Researcher: The target is a DUF167 domain-containing protein from the Patescibacteria group: MYLKILVTPHAKKETLKEIGNNRLQISVKERAERNMANSRVRELVSEHLKVPLTGVRIISGHQNPSKMISVADKYLG

The starting nanobody is: QLQLVESGGGLVQAGGSMRLSCAASRNIYLYSVGWHRQAPGKQRELVAKIIVSFTDYADSVKGRFTISRDNTKNTVYLQMNSLKVEDTAVYYCAAYSAEEDRYYWGQGTQVTVSS

Modeller: All structures and binding effects here are computed, and would need confirming by experiment.

Researcher: The first step puts glycine in place of binder Ser32, numbering sequentially along the chain. This CDR1 serine rests against target Leu76 and hydrogen-bonds to the Gly77 backbone. Briefly, what happens to binding?

Modeller: Essentially no predicted effect, so the start remains our reference, the best design so far. Glycine only grazes those residues, but binder Val33 gains a backbone hydrogen bond with target Leu76, which may compensate.

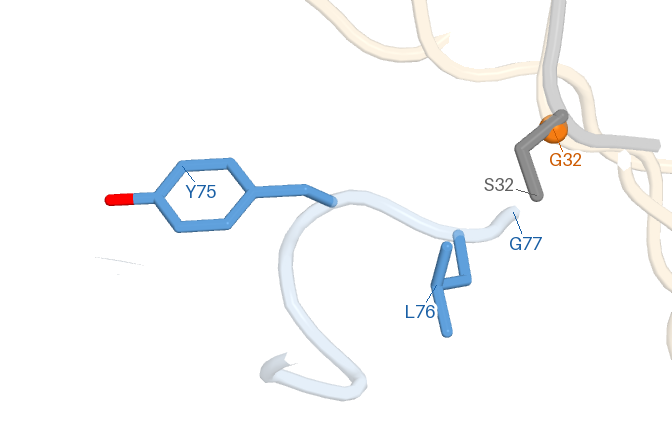
Glycine in place of binder Ser32, with the old residue gray, the new one orange, and target Tyr75, Leu76 and Gly77 blue. Dashes in these pictures mark polar contacts in a single prediction; the text counts only contacts that most of the models share.

Researcher: Binder Phe54, in CDR2, contacts target Leu3, Glu18, Asn22, Leu24 and Leu49. Is a variant with leucine in its place worse than the reference?

Modeller: Yes, it is predicted to be worse. Leucine loses target Asn22 and Leu24, probably because it cannot span this largely hydrophobic patch as the ring does.

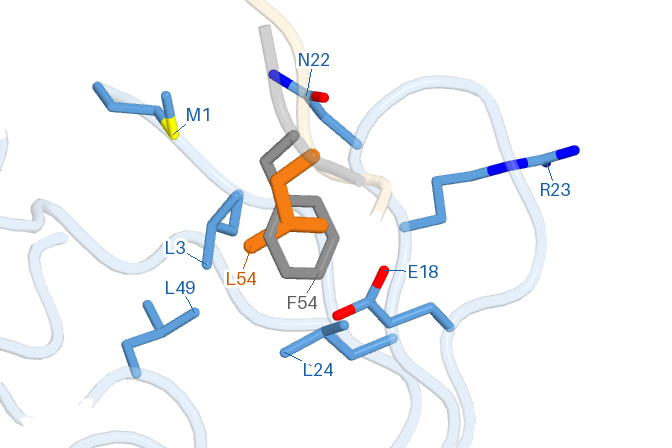
Leucine in place of binder Phe54, with target Leu3, Glu18, Asn22, Leu24 and Leu49.

Researcher: Is binding impaired by arginine in place of binder Tyr29, a CDR1 residue with no consistent target contact?

Modeller: Not at all; predicted binding is enhanced, and this variant becomes the reference. Arginine makes no lasting contact either, so the contacts don't explain the gain.

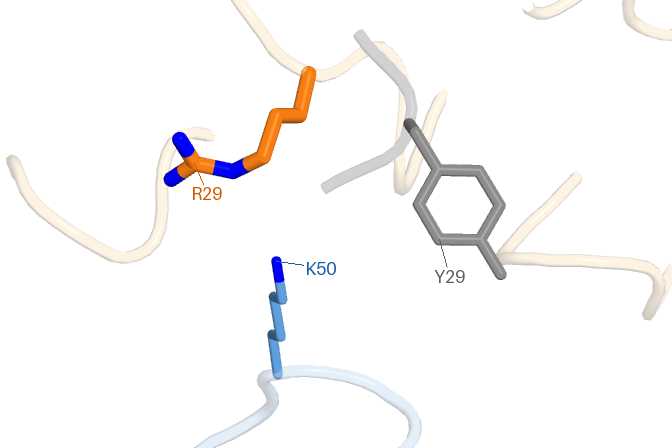
Arginine in place of binder Tyr29, with target Lys50 and the old binder overlaid on the new pose.

Researcher: Suppose this new reference acquires glycine in place of Ser32, which still hydrogen-bonds to the target's Gly77 backbone. Which way would binding move?

Modeller: Downward, the predictions say, so serine stays. Its bond disappears and binder Val33 again bonds to target Leu76, but binder Tyr103 now loses its packing against that leucine as well as its hydrogen bond. That may be why the same substitution costs more here.

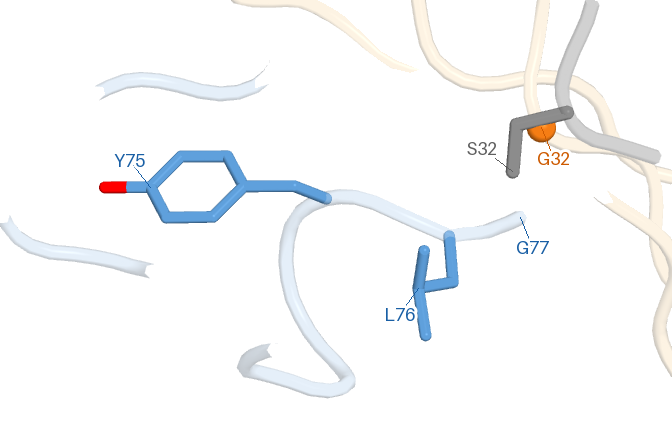
Glycine in place of binder Ser32, with target Tyr75, Leu76 and Gly77.

Researcher: Binder Lys49, in CDR2, lies against target Met1 and Leu76 and forms a salt bridge with Asp73. What does valine in its place do to binding?

Modeller: It impairs predicted binding severely, leaving no reliable bound arrangement. Short, uncharged valine presumably supplies neither the reach nor the salt bridge.

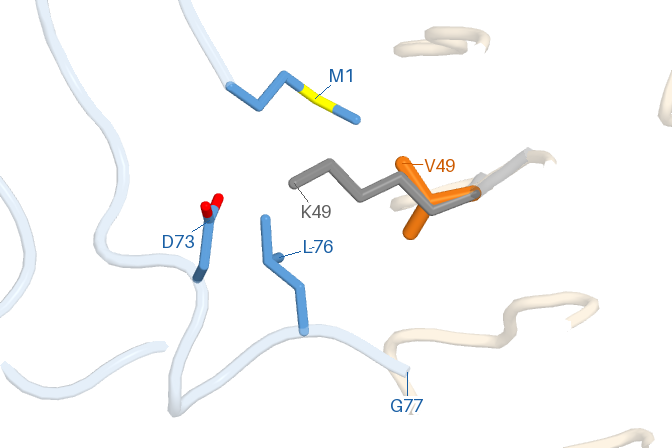
Valine in place of binder Lys49, overlaid on the reference pose with target Met1, Asp73 and Leu76.

Researcher: Binder Tyr96, in CDR3, leans on target Tyr75. Is the variant with phenylalanine in its place worse?

Modeller: Yes, far worse in the predictions. The ring still meets target Tyr75, so the contacts don't account for the drop. The hydroxyl, the only chemical difference, appears to matter.

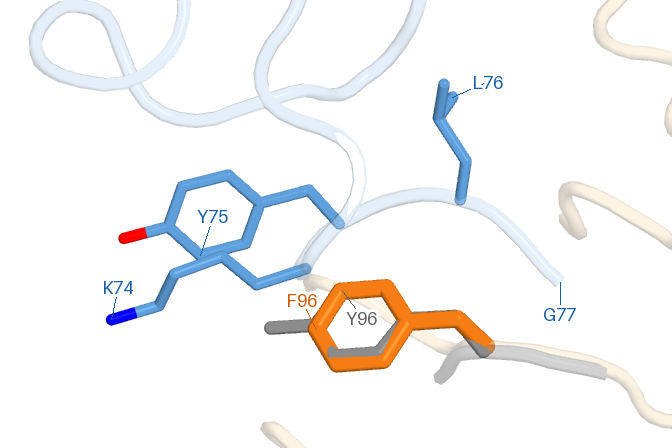
Phenylalanine in place of binder Tyr96, with target Lys74 through Gly77.

Researcher: Is binding impaired by methionine in place of binder Lys49, the partner of target Met1, Asp73 and Leu76?

Modeller: Yes, predicted binding is greatly impaired, and the nanobody's placement becomes uncertain. Methionine is long and flexible like lysine but neutral, which suggests that the charge matters.

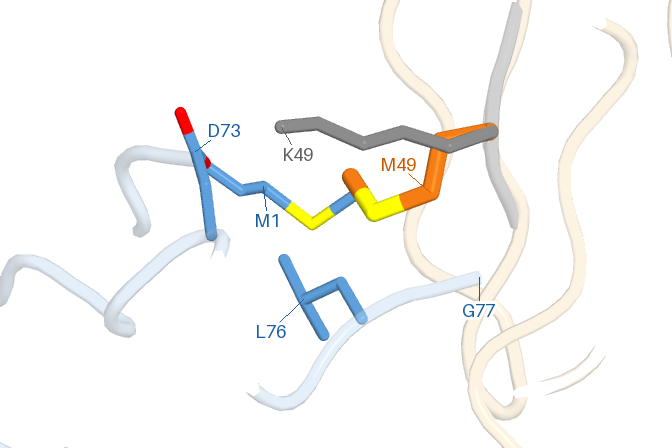
Methionine in place of binder Lys49, overlaid on the reference pose with target Met1, Asp73 and Leu76.

Researcher: If the reference takes glutamine in place of Val33, a CDR1 residue that just brushes target Gly77, where would binding go?

Modeller: Probably nowhere; the prediction stays about flat, and valine is kept. Glutamine also just brushes that glycine, although binder Ser32 gains a bond to the target's Tyr75 backbone and binder Val52 meets target Leu49. This side chain seems to contribute little to the interface.

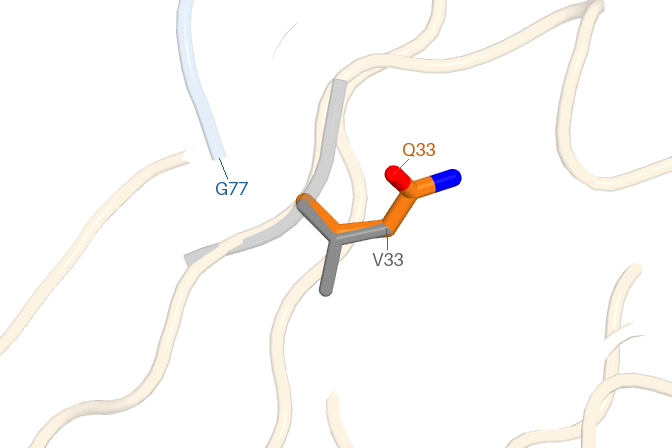
Glutamine in place of binder Val33, with target Gly77.

Researcher: Next door, binder Gly34 makes only glancing contact with target Gly77. In brief, serine in its place?

Modeller: A steep fall in predicted binding, with no dependable model of the complex. There may be no room for a side chain, or the backbone may need glycine's flexibility.

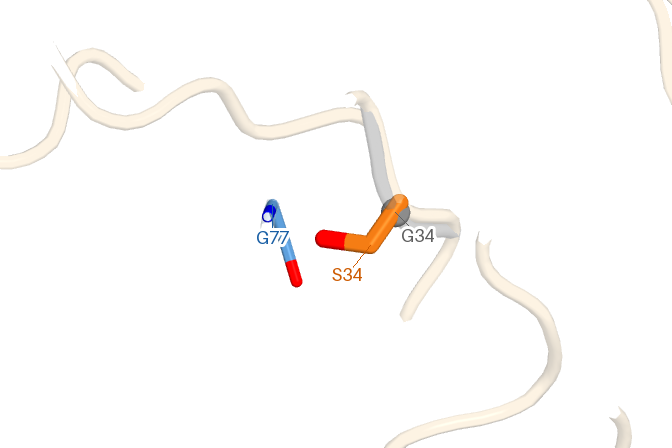
Serine in place of binder Gly34, overlaid on the reference pose with target Gly77.

Researcher: Binder Ser53, in CDR2, hydrogen-bonds to target Glu18. Does glutamine in its place make a worse binder?

Modeller: Yes, it is predicted to be much worse, and no convincing complex emerges. Glutamine can donate hydrogen bonds too, but its length probably overshoots a spacing suited to serine.

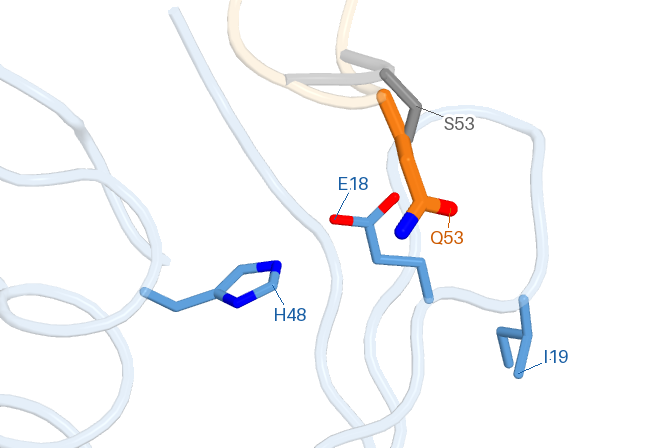
Glutamine in place of binder Ser53, overlaid on the reference pose with target Glu18, Ile19 and His48.

Researcher: Binder Thr55 hydrogen-bonds through its backbone to target Asn22. Does isoleucine in its place impair binding?

Modeller: Yes, heavily, as modelled. The backbone bond survives, so the contacts leave this unexplained. Perhaps this part of CDR2 needs threonine's hydroxyl or its smaller size.

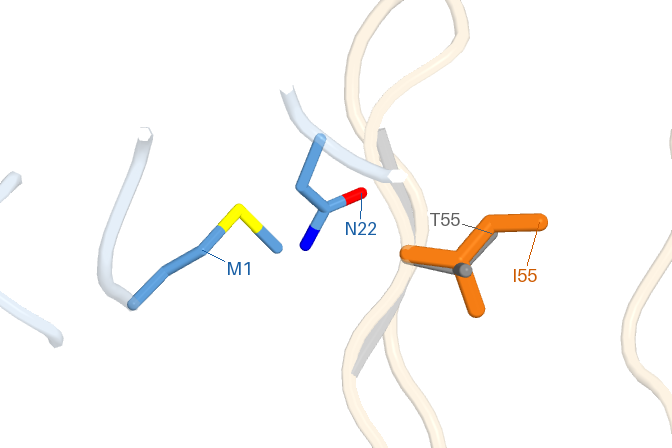
Isoleucine in place of binder Thr55, with target Met1 and Asn22.

Researcher: Imagine tryptophan in place of binder Lys49, against target Met1, Asp73 and Leu76. Which direction would binding take?

Modeller: Sharply downward is the expectation, with no settled binding position. The broad ring cannot form the salt bridge and may also crowd the site.

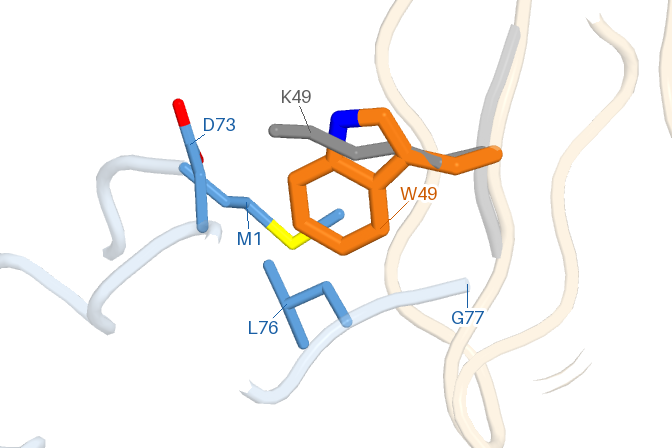
Tryptophan in place of binder Lys49, overlaid on the reference pose with target Met1, Asp73 and Leu76.

Researcher: Binder Tyr103, in CDR3, hydrogen-bonds to the backbone of target Asp73, Lys74 and Leu76, and lies against Leu76 and Gly77. Briefly, the effect of glutamate in its place?

Modeller: It greatly weakens predicted binding, and the complex is no longer well defined. Glutamate lacks both the ring and the donor hydroxyl, and its charge may be unwelcome near target Asp73.

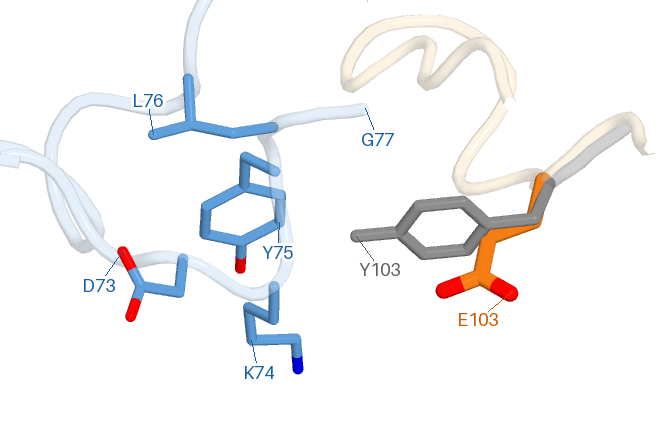
Glutamate in place of binder Tyr103, overlaid on the reference pose with target Asp73 through Gly77.

Researcher: With isoleucine in place of binder Lys49, which touches target Met1, Asp73 and Leu76, is the variant worse than the reference?

Modeller: Yes, far worse by prediction, with no trustworthy placement. Valine, methionine, tryptophan and isoleucine differ in shape but all lack a positive charge, so the lost salt bridge is the likeliest common cause.

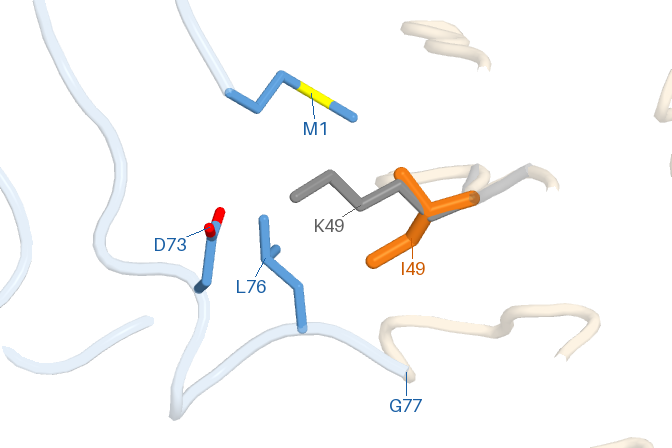
Isoleucine in place of binder Lys49, overlaid on the reference pose with target Met1, Asp73 and Leu76.

Researcher: Does binding suffer with glutamate in place of binder Phe54, whose ring sits among target Leu3, Glu18, Asn22, Leu24 and Leu49?

Modeller: Yes, computed binding suffers badly, and no clear docking remains. A negative charge among leucines and beside target Glu18 is probably costly, which fits the milder loss with leucine here.

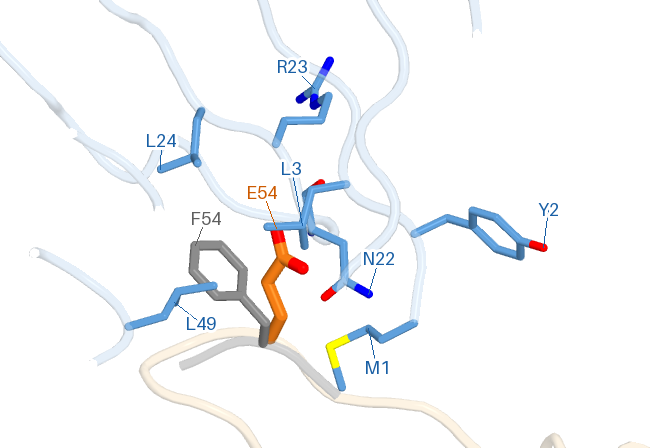
Glutamate in place of binder Phe54, overlaid on the reference pose with target Leu3, Asn22, Leu24 and Leu49.

Researcher: Were the reference to acquire threonine in place of Gly34, which skims target Gly77, how would binding move?

Modeller: Far downward, according to the predictions, which cannot place this variant with any assurance. Serine fares similarly, suggesting that even small side chains disturb the local packing or backbone shape.

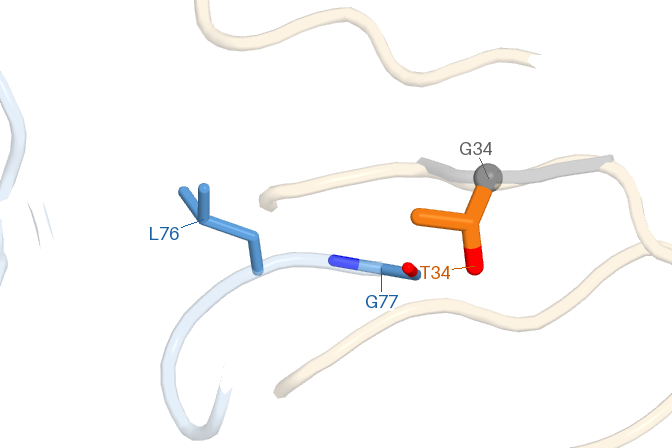
Threonine in place of binder Gly34, overlaid on the reference pose with target Leu76 and Gly77.

Researcher: Binder Val52, in CDR2, only lightly contacts target Glu18, His48 and Leu49. In short, what does histidine in its place do?

Modeller: It improves predicted binding, and this variant becomes the reference. Histidine settles against those residues and hydrogen-bonds to target Glu18 and to the side chain and backbone of target His48. Binder Ser53 also gains a backbone bond to target Glu18. The larger, polar ring probably bridges the strand carrying Glu18 and the helix carrying His48, as valine cannot.

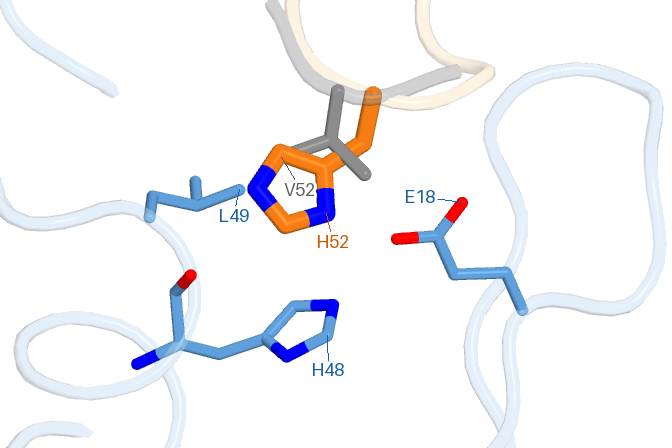
Histidine in place of binder Val52, with target Glu18, His48 and Leu49.

Researcher: Which design is best overall?

Modeller: The one with arginine in place of Tyr29 and histidine in place of Val52: QLQLVESGGGLVQAGGSMRLSCAASRNIRLYSVGWHRQAPGKQRELVAKIIHSFTDYADSVKGRFTISRDNTKNTVYLQMNSLKVEDTAVYYCAAYSAEEDRYYWGQGTQVTVSS

It is predicted to bind far better than the start, with moderate confidence in the modelled interface.

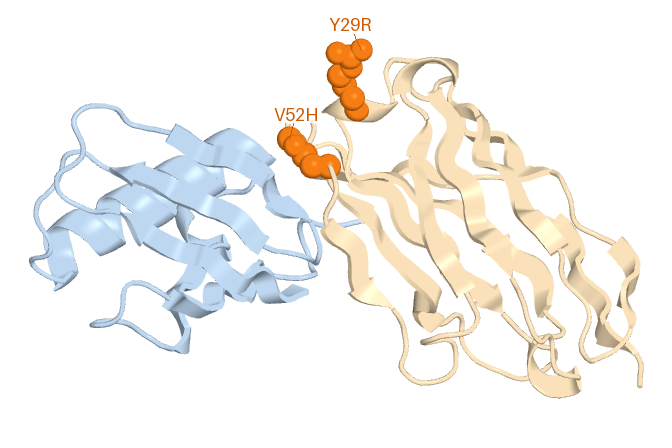
The whole final complex, with the target pale blue, the binder pale orange, and binder Arg29 and His52 as orange spheres.

Researcher: What does this target want from a binder?

Modeller: The predictions favor a CDR2 that combines hydrophobic packing with well-placed polar groups. Binder Phe54 supplies an aromatic ring for target Leu3, Leu24 and Leu49, while binder Ile51 covers target Met1, Leu49 and Leu76. Binder position 49 calls for a long, positive side chain facing target Asp73. Histidine at binder position 52 reaches target Glu18 and His48, and a small hydroxyl at 53 also suits that glutamate.

Along the target's tail, Lys74 to Gly77, they favor keeping binder Ser32 and the tyrosines at 96 and 103. They also prefer binder Arg29, Gly34 and Thr55, for reasons the contacts don't reveal, while position 33 tolerates glutamine.

In the binder, they argue against hydrophobic replacements at 49 or 55, glutamate at 54 or 103, a smaller side chain at 54, a longer one at 53, adding one at 34, and removing the hydroxyl at 96.